# Changing a minibinder against a YCII-related domain-containing protein

The target is a YCII-related domain-containing protein.

Target sequence: MRVMVMVKATPSSEAGAMPDGQLLADMGRYNEELVKAGVMLAGEGLHPSSRGVRVRFSGSTRTVTDGPFTETHELVAGFWLWQVRSMEEAIEWVRRCPNPMPEDSEIEIRPVFEAEDFGPEFTPELREQEERLRQTLASRG

Starting binder: PSYAEYLFTMARISARPWSEPDSRELRRLWEEVVEALSAGDRERAERVFERLQAALRRAERRQ

Backbone model:
């Protein structure tokens, strides 16, 4: 199963603070372990929400709002995409993560939809299309 | 550079099988960033981090 693993923002990450060197070293080792285990598919850090934009959809209307945004703990500072066997495995990997922030923080784990998660609308044609796409992406690796 | 860019740069360094010279350069620059931050040398950490990002972009173009 694939999971999106979201490092939630904090006041420090939104303000553009710098991490300390020990944290950076610990996170480096952690990320190497994820790759060695074949868990990491992707991982990226984001700019603070002051560099972000929201586009609100309302009927035919599209409204652009520049950051920063409120509700800091609902914002994402960085993320991974993991390939894991179960949610329990994902939780165990997150338990081993150093706290990525200089203050109390959260990591959110959310399963990515797989082909089998769709209801009766998921036709044989759509399943074949998904399988061809997966094979194409894997061959580009 | 943002807080999260520092944290996730090792994920980028680790995610691909770079050539041996590129891997050595990327890891050396990473260690130098860690050392500068540990010493509280903010300006040096930022300068070296920019060099690291440039080295990553060059390594990506070679592949």
């Amino acid at each position: 199963m694939r999971v999106m693993v979201m490092v939630k923002a904090t006041p420090s990450s939104e303000a553009g603070a710098m991490p300390d060197g020990q944290l950076l070293a610990d996170m480096g080792r952690y990320n190497e372990e994820l790759v060695k285990a074949g868990v990491m598919l992707a991982g990226e850090g984001l700019h603070p929400s002051s560099r972000g934009v929201r586009v609100r959809f309302s009927g035919s209307t599209r409204t652009v709002t520049d950051g920063p945004f409120t509700e800091t703990h609902e914002l994402v500072a960085g993320f991974w995409l993991w390939q894991v066997r179960s949610m329990e495995e994902a939780i165990e990997w997150v338990r081993r993560c150093p706290n990525p922030m200089p203050e109390d923080s959260e990591i959110e784990i959310r399963p990515v939809f797989e082909a089998e998660d769709f209801g009766p609308e998921f036709t044989p044609e759509l399943r074949e299309q998904e399988e061809r796409l997966r094979q194409t992406l894997a061959s580009r690796g | 550079p943002s807080y999260a860019e520092y944290l996730f740069t090792m994920a980028r360094i680790s995610a691909r099988p770079w050539s041996e010279p590129d891997s050595r350069e990327l890891r050396r620059l990473w260690e130098e960033v860690v050392e500068a931050l540990s010493a509280g040398d903010r300006e040096r950490a930022e300068r070296v981090f920019e060099r690291l990002q440039a080295a990553l972009r060059r390594a990506e173009r070679r592949q």

All complexes and binding outcomes here are computed predictions, not measurements.

## 1. Ala4Gly and Ser14Ala

Is the variant with Ala4Gly and Ser14Ala, both in the binder's first helix, predicted to bind worse than the starting design?

No, better, and it becomes the parent for subsequent changes. Ala4 rests against target Gly45 and Ala77, whereas Gly4 only grazes these and Leu46. Position 14 keeps touching target Val35. Losing a methyl may ease a tight fit, and alanine suits a hydrophobic neighbor, but neither change is tested alone.

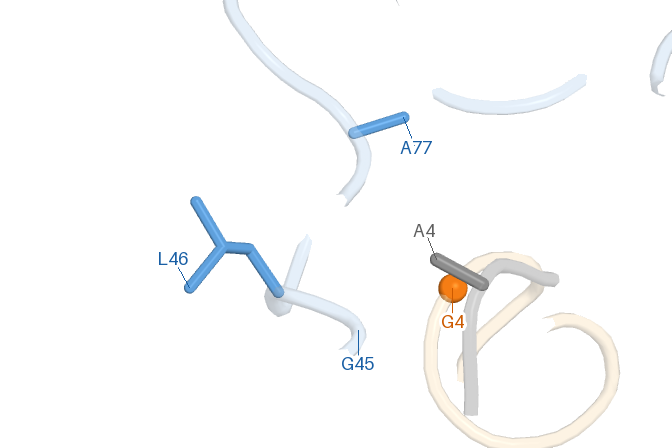
Ala4Gly beside target Gly45, Leu46 and Ala77, with the old side chain gray, the new one orange and target residues blue. In every panel, a dashed line is a polar contact in that particular model; a bond that most other predictions lack is treated as absent in the text.

## 2. Leu7Tyr

Does Leu7Tyr, in the first helix, lose or gain predicted affinity relative to the parent?

It loses affinity, so Leu7 stays. Leucine contacts target Met27 and Pro100. Tyrosine adds Pro19, Leu23 and Leu24, plus hydrogen bonds with Asn31 and Pro100. However, binder Tyr3 loses its own bond to the Pro100 backbone, and Phe8 loses target Val7. The ring probably disturbs its neighbors.

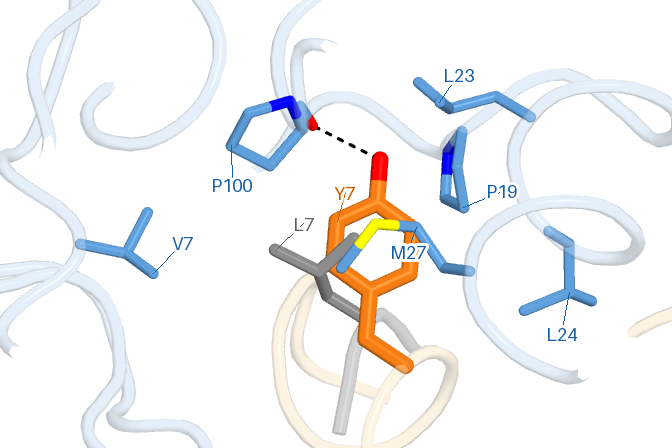
Leu7Tyr among target Pro19, Leu23, Leu24, Met27 and Pro100.

## 3. Ser2Glu and Phe8His

Is the modeled variant with Ser2Glu and Phe8His a stronger binder, a weaker one, or unchanged?

Much weaker, and it is dropped. The model cannot place it reliably on the target. In the parent, Ser2, in the opening loop, hydrogen-bonds to the target's Leu46 backbone. Phe8, in the first helix, lies across target strand residues Val7, Gly43 to Gly45 and Gly78 to Trp80. Polar histidine may suit that glycine-rich surface poorly, though Glu2 could share the blame.

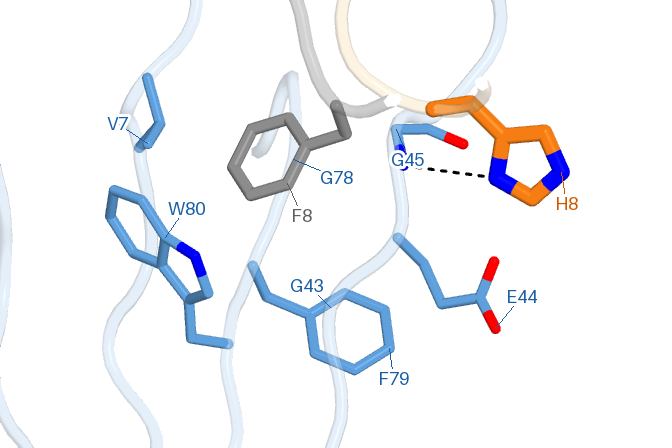
Phe8His beside target Val7, Gly43, Gly45, Phe79 and Trp80.

## 4. Ala15Leu and Leu37Ala

Should we expect worse binding than the parent's from Ala15Leu in the first helix with Leu37Ala in the second?

No, predicted binding improves, and both changes carry forward. Ala15 just brushes target Val35 and Met40, while leucine settles against both and reaches Leu41 and Ala42. Shrinking position 37 lightens its contact with target Met18, and binder Leu7 gains target Pro19 and Leu23. Filling one hydrophobic patch while easing another could explain the gain, but the contributions cannot be separated.

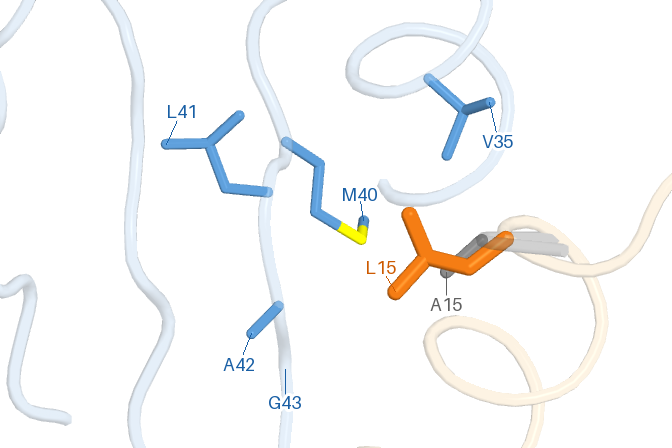
Ala15Leu beside target Val35, Met40, Leu41 and Ala42.

## 5. Tyr6Lys

Could you tell me whether Tyr6Lys, in the first helix, loses or gains computed affinity against the parent?

Neither, so the parent stands. Tyr6 touches target Met18, Pro19 and Leu24, and lysine keeps the first two. Its long hydrocarbon stem can probably stand in for part of the ring.

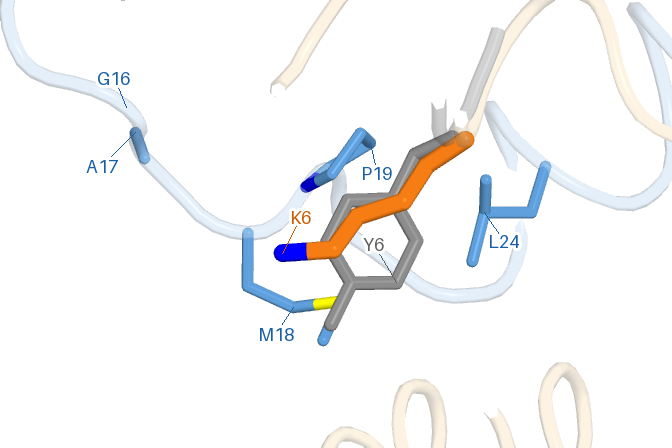
Tyr6Lys near target Met18, Pro19 and Leu24.

## 6. Tyr6Phe

Where does the prediction put Tyr6Phe relative to the parent: stronger, weaker or no change?

Stronger, making this the new parent. Phenylalanine keeps the contacts with target Met18, Pro19 and Leu24, and binder Arg42 gains a hydrogen bond to the target's Gly16 backbone. With lysine comparable to tyrosine, this nonpolar patch seems to tolerate a polar tip but prefer none.

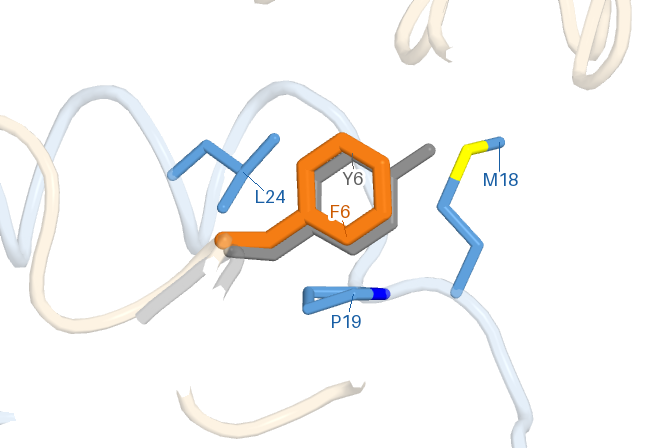
Tyr6Phe near target Met18, Pro19 and Leu24.

## 7. Met10Ser and Ala11Glu

Is the variant with Met10Ser and Ala11Glu, neighbors in the first helix, predicted to bind worse than the parent?

Yes, far worse, and neither is kept. Met10 lies against target Gly28, and Ala11 against Asn31 and Met40. Both replacements hydrogen-bond to Asn31, and Glu11 also reaches Gly43, but binder Leu7 loses target Pro19 and Met27. The new bonds may not repay the lost hydrophobic cover and the cost of a charge beside Met40.

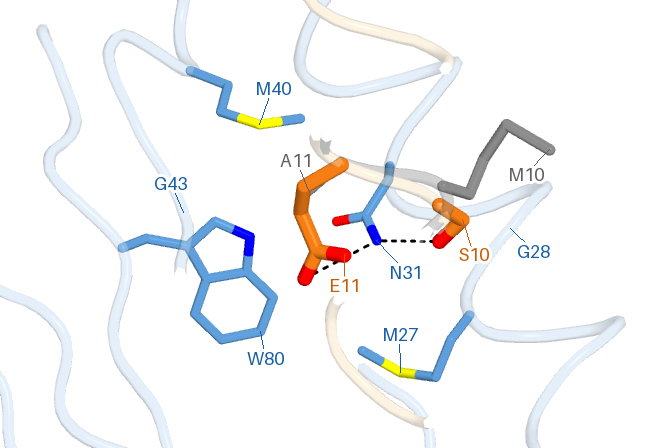
Met10Ser and Ala11Glu near target Gly28, Asn31, Met40 and Gly43.

## 8. Thr9Gly and Trp30Arg

Does pairing Thr9Gly in the first helix with Trp30Arg in the second lose or gain modeled affinity?

It loses a great deal, so the parent remains. Position 9 has no consistent target contact either way, though glycine can weaken a helix. Trp30 covers target Leu24, whereas arginine forms a salt bridge with target Glu32, and binder Arg27 loses its own. Either change could contribute.

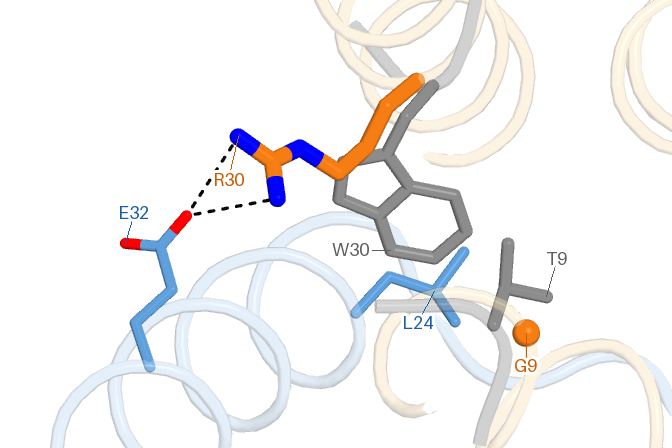
Thr9Gly and Trp30Arg, with target Leu24 and Glu32.

## 9. Arg27Asn and Arg42Lys

Do Arg27Asn in the second helix and Arg42Lys in the third make a stronger, weaker or unchanged binder in the model?

A weaker one, and both arginines stay. Short, neutral Asn27 gives up the salt bridge to target Glu32. Lys42 still touches target Met18 but lacks arginine's hydrogen bond to the Gly16 backbone. Either missing polar link could account for the decline.

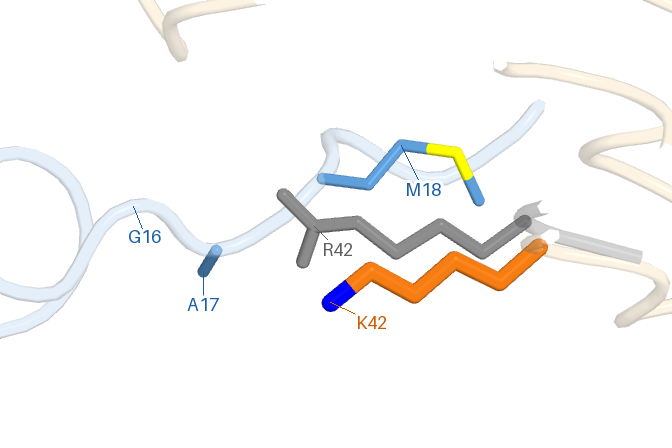
Arg42Lys beside target Gly16, Ala17 and Met18.

## 10. Phe8Gln and Ala37Met

Is binding predicted to be worse than the parent's with Phe8Gln and Ala37Met?

Yes, by a wide margin, and the variant is set aside. No dependable binding arrangement emerges. Glutamine replaces the first-helix ring that spans the target's strands, while methionine adds bulk where the second helix meets target Met18. Both variants lacking Phe8 fare this way, suggesting that the ring is an anchor, although each carries another change.

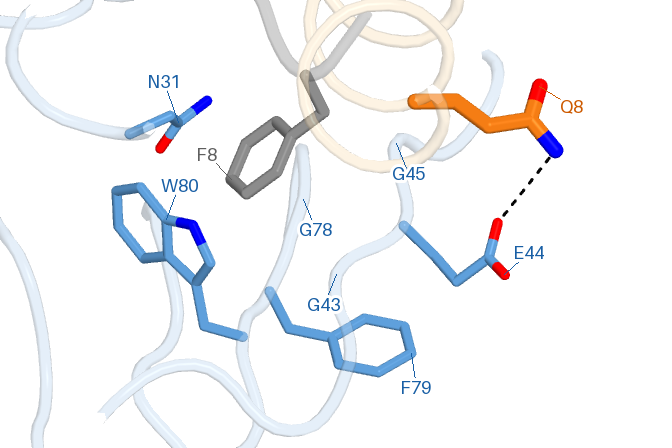
Phe8Gln beside target Gly43, Gly45, Phe79 and Trp80.

## 11. Glu5Arg

Would Glu5Arg, early in the first helix, be expected to lose or gain affinity?

It is predicted to lose affinity, so Glu5 stays. Glutamate skims target Gly45 and His47. Arginine contacts His47 more fully, while binder Ala37 loses target Met18. These small shifts do not clearly explain the result.

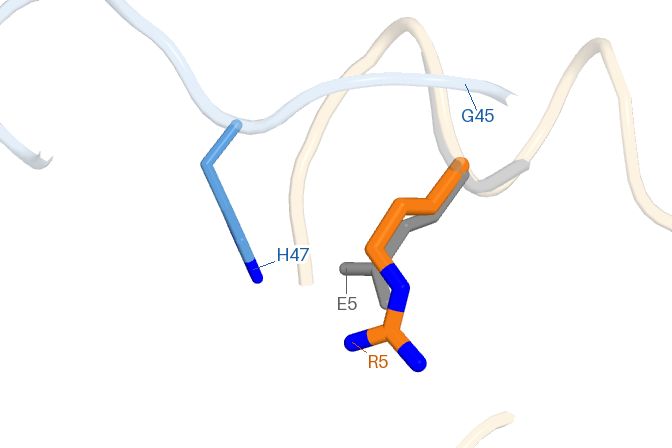
Glu5Arg near target Gly45 and His47.

## 12. Ser38Leu

How would you classify the prediction for Ser38Leu, in the second helix: stronger, weaker or no change?

Essentially no change, and the parent is retained. Leucine firms up serine's faint contacts with target Gly21 and Gln22. Meanwhile, binder Ala37 loses target Met18 and Arg42 loses its bond to target Gly16, so gains and losses may cancel.

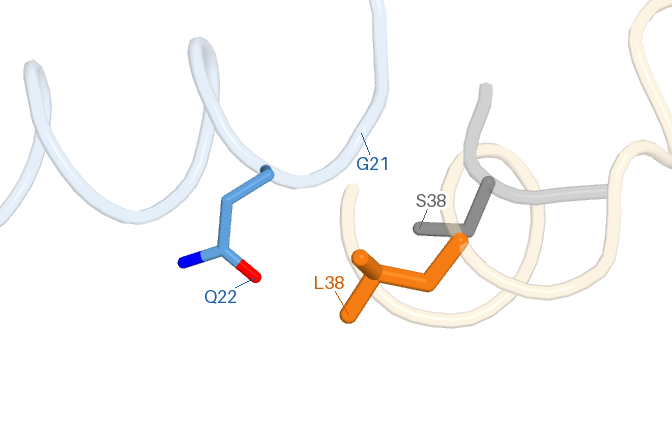
Ser38Leu beside target Gly21 and Gln22.

## 13. Leu7Trp and Ala11Leu

Does the first-helix pair Leu7Trp and Ala11Leu bind worse than the parent in the model?

Yes, much worse, and both are discarded. Of Leu7's target contacts, tryptophan keeps Met27 but trades Pro19, Leu23 and Pro100 for Val7, Gly45 and Trp80. Leu11 keeps target Met40 and trades Asn31 for Gly43 and Glu44. Binder Ser2 loses its hydrogen bond and Phe8 loses target Val7, suggesting that the combined bulk shifts the helix.

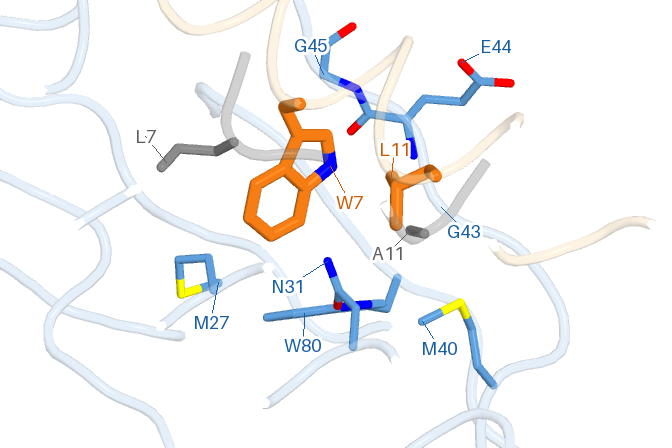
Leu7Trp and Ala11Leu among target Met27, Met40, Gly43, Gly45 and Trp80.

## 14. Ala11Asp

Is predicted affinity lost or gained with Ala11Asp alone?

It is lost, so Ala11 stays. Aspartate keeps alanine's contacts with target Asn31 and Met40, adds Gly43, and hydrogen-bonds to Asn31 and Trp80. Burying its charge may cost more than those bonds return. Since the variants containing Glu11 or Leu11 also decline, limited space may matter too.

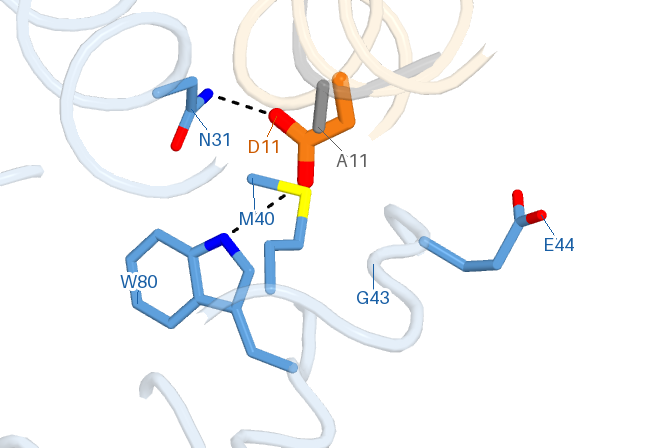
Ala11Asp among target Asn31, Met40, Gly43 and Trp80.

## 15. Met10Tyr

Which describes Met10Tyr, in the first helix, best: a stronger, weaker or unchanged predicted binder?

Stronger, and it becomes the parent. Methionine touches target Gly28. Tyrosine keeps that contact, extends to Glu32 and hydrogen-bonds with it. A flat ring over glycine, with a hydroxyl beside an acid, plausibly outweighs the contacts that binder Phe6 and Leu7 lose with target Leu24 and Pro19.

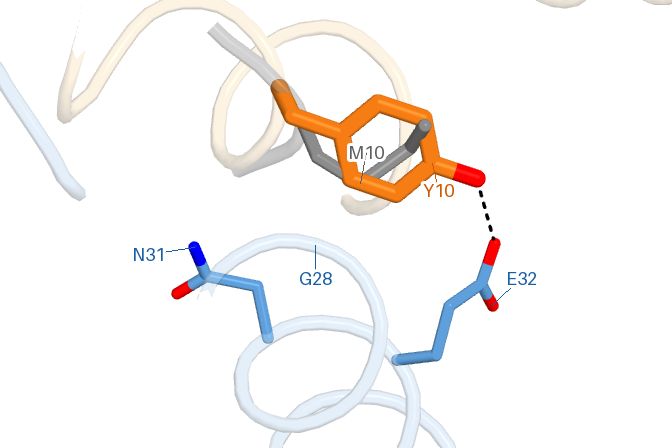
Met10Tyr beside target Gly28, Asn31 and Glu32.

## 16. Trp30Arg

Is Trp30Arg on its own predicted to bind worse than the parent?

Yes, far worse, so Trp30 stays. Arginine again abandons target Leu24 for a salt bridge with Glu32, and binder Tyr10 and Arg27 both lose their links to that glutamate. The change is damaging even without Thr9Gly, probably because it removes a large hydrophobic ring and competes for an occupied partner.

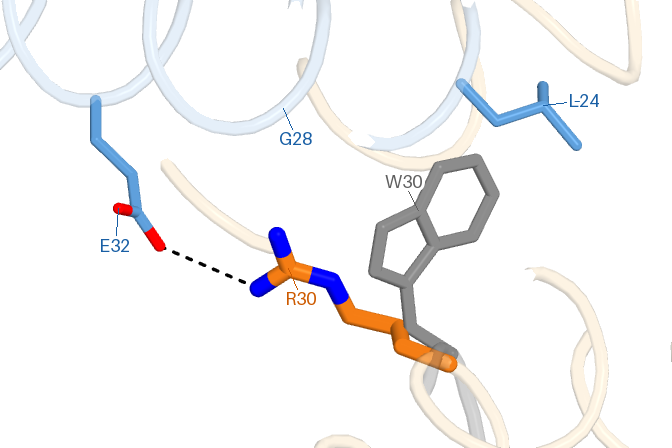
Trp30Arg near target Leu24, Gly28 and Glu32.

## 17. Ala37His

Can you tell me whether Ala37His, in the second helix, loses or gains computed affinity?

It loses heavily and is not kept. Alanine touches target Met18. Histidine adds Leu24 and a hydrogen bond to the Pro19 backbone, but binder Phe6 loses Met18. The ring may crowd this loop, which fits the improvement when position 37 shrinks alongside Ala15Leu.

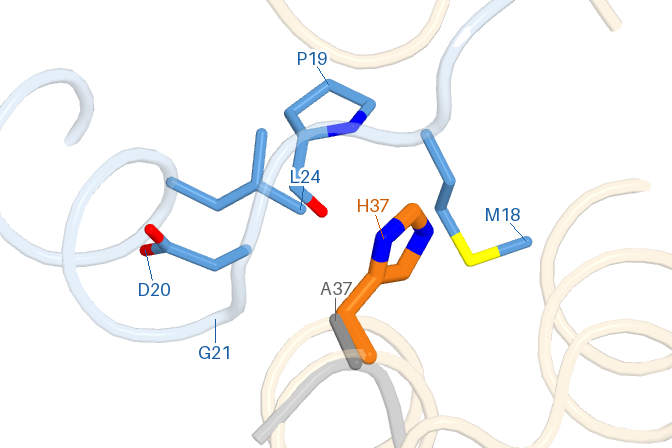
Ala37His beside target Met18, Pro19 and Leu24.

## 18. Tyr10Met and Trp18Ser

Does the model make Tyr10Met with Trp18Ser stronger than the parent, weaker, or the same?

Weaker, so the parent stands. Met10 still touches target Gly28 and Glu32 but lacks tyrosine's hydrogen bond. Position 18, in a binder loop, has no lasting target contact either way. The earlier gain from Met10Tyr alone points toward position 10, though Ser18 may contribute.

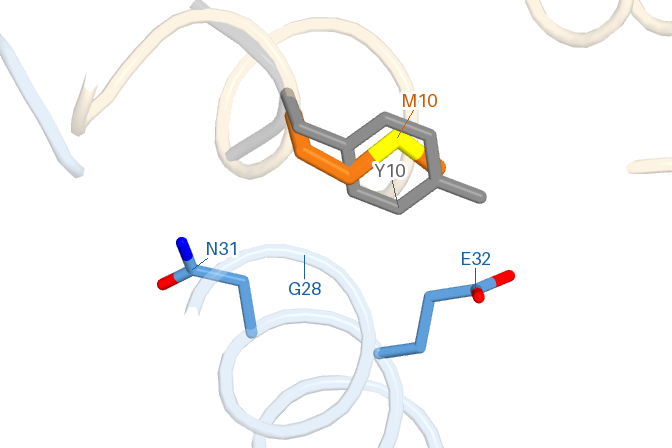
Tyr10Met beside target Gly28, Asn31 and Glu32.

## The resulting design

The best design is variant 15, which carries Ala4Gly, Tyr6Phe, Met10Tyr, Ser14Ala, Ala15Leu and Leu37Ala. It is predicted to bind far better than the starting design, with a confidently modeled interface.

Final binder: PSYGEFLFTYARIALRPWSEPDSRELRRLWEEVVEAASAGDRERAERVFERLQAALRRAERRQ

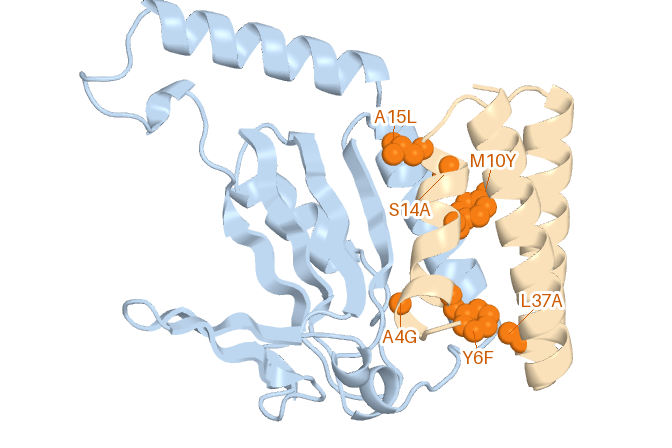
The whole final complex, with the target pale blue, the binder pale orange and side chains that differ from the start as orange spheres.

## What does this target want from a binder?

The predictions favor a largely hydrophobic first helix. Binder Phe8 covers the target's glycine-rich strands, Leu7 meets Leu23, Met27 and Pro100, and Leu15 reaches Met40 and Leu41. Binder Phe6 suits the target's Met18 and Pro19, which the untested Tyr3 also touches. From the second helix, Trp30 covers target Leu24.

They also favor keeping a few polar links: binder Tyr10 and Arg27 to target Glu32, and binder Ser2, Tyr3 and Arg42 to the target backbone. Small residues appear to suit binder positions 11 and 37, and possibly 4.

The predictions argue against large rings at binder positions 7 and 37, polar replacements for Phe8, an acid at 11, and arginine at 5 or 30. Several weaker variants gain hydrogen bonds or salt bridges, so a new contact is best judged together with whatever it displaces.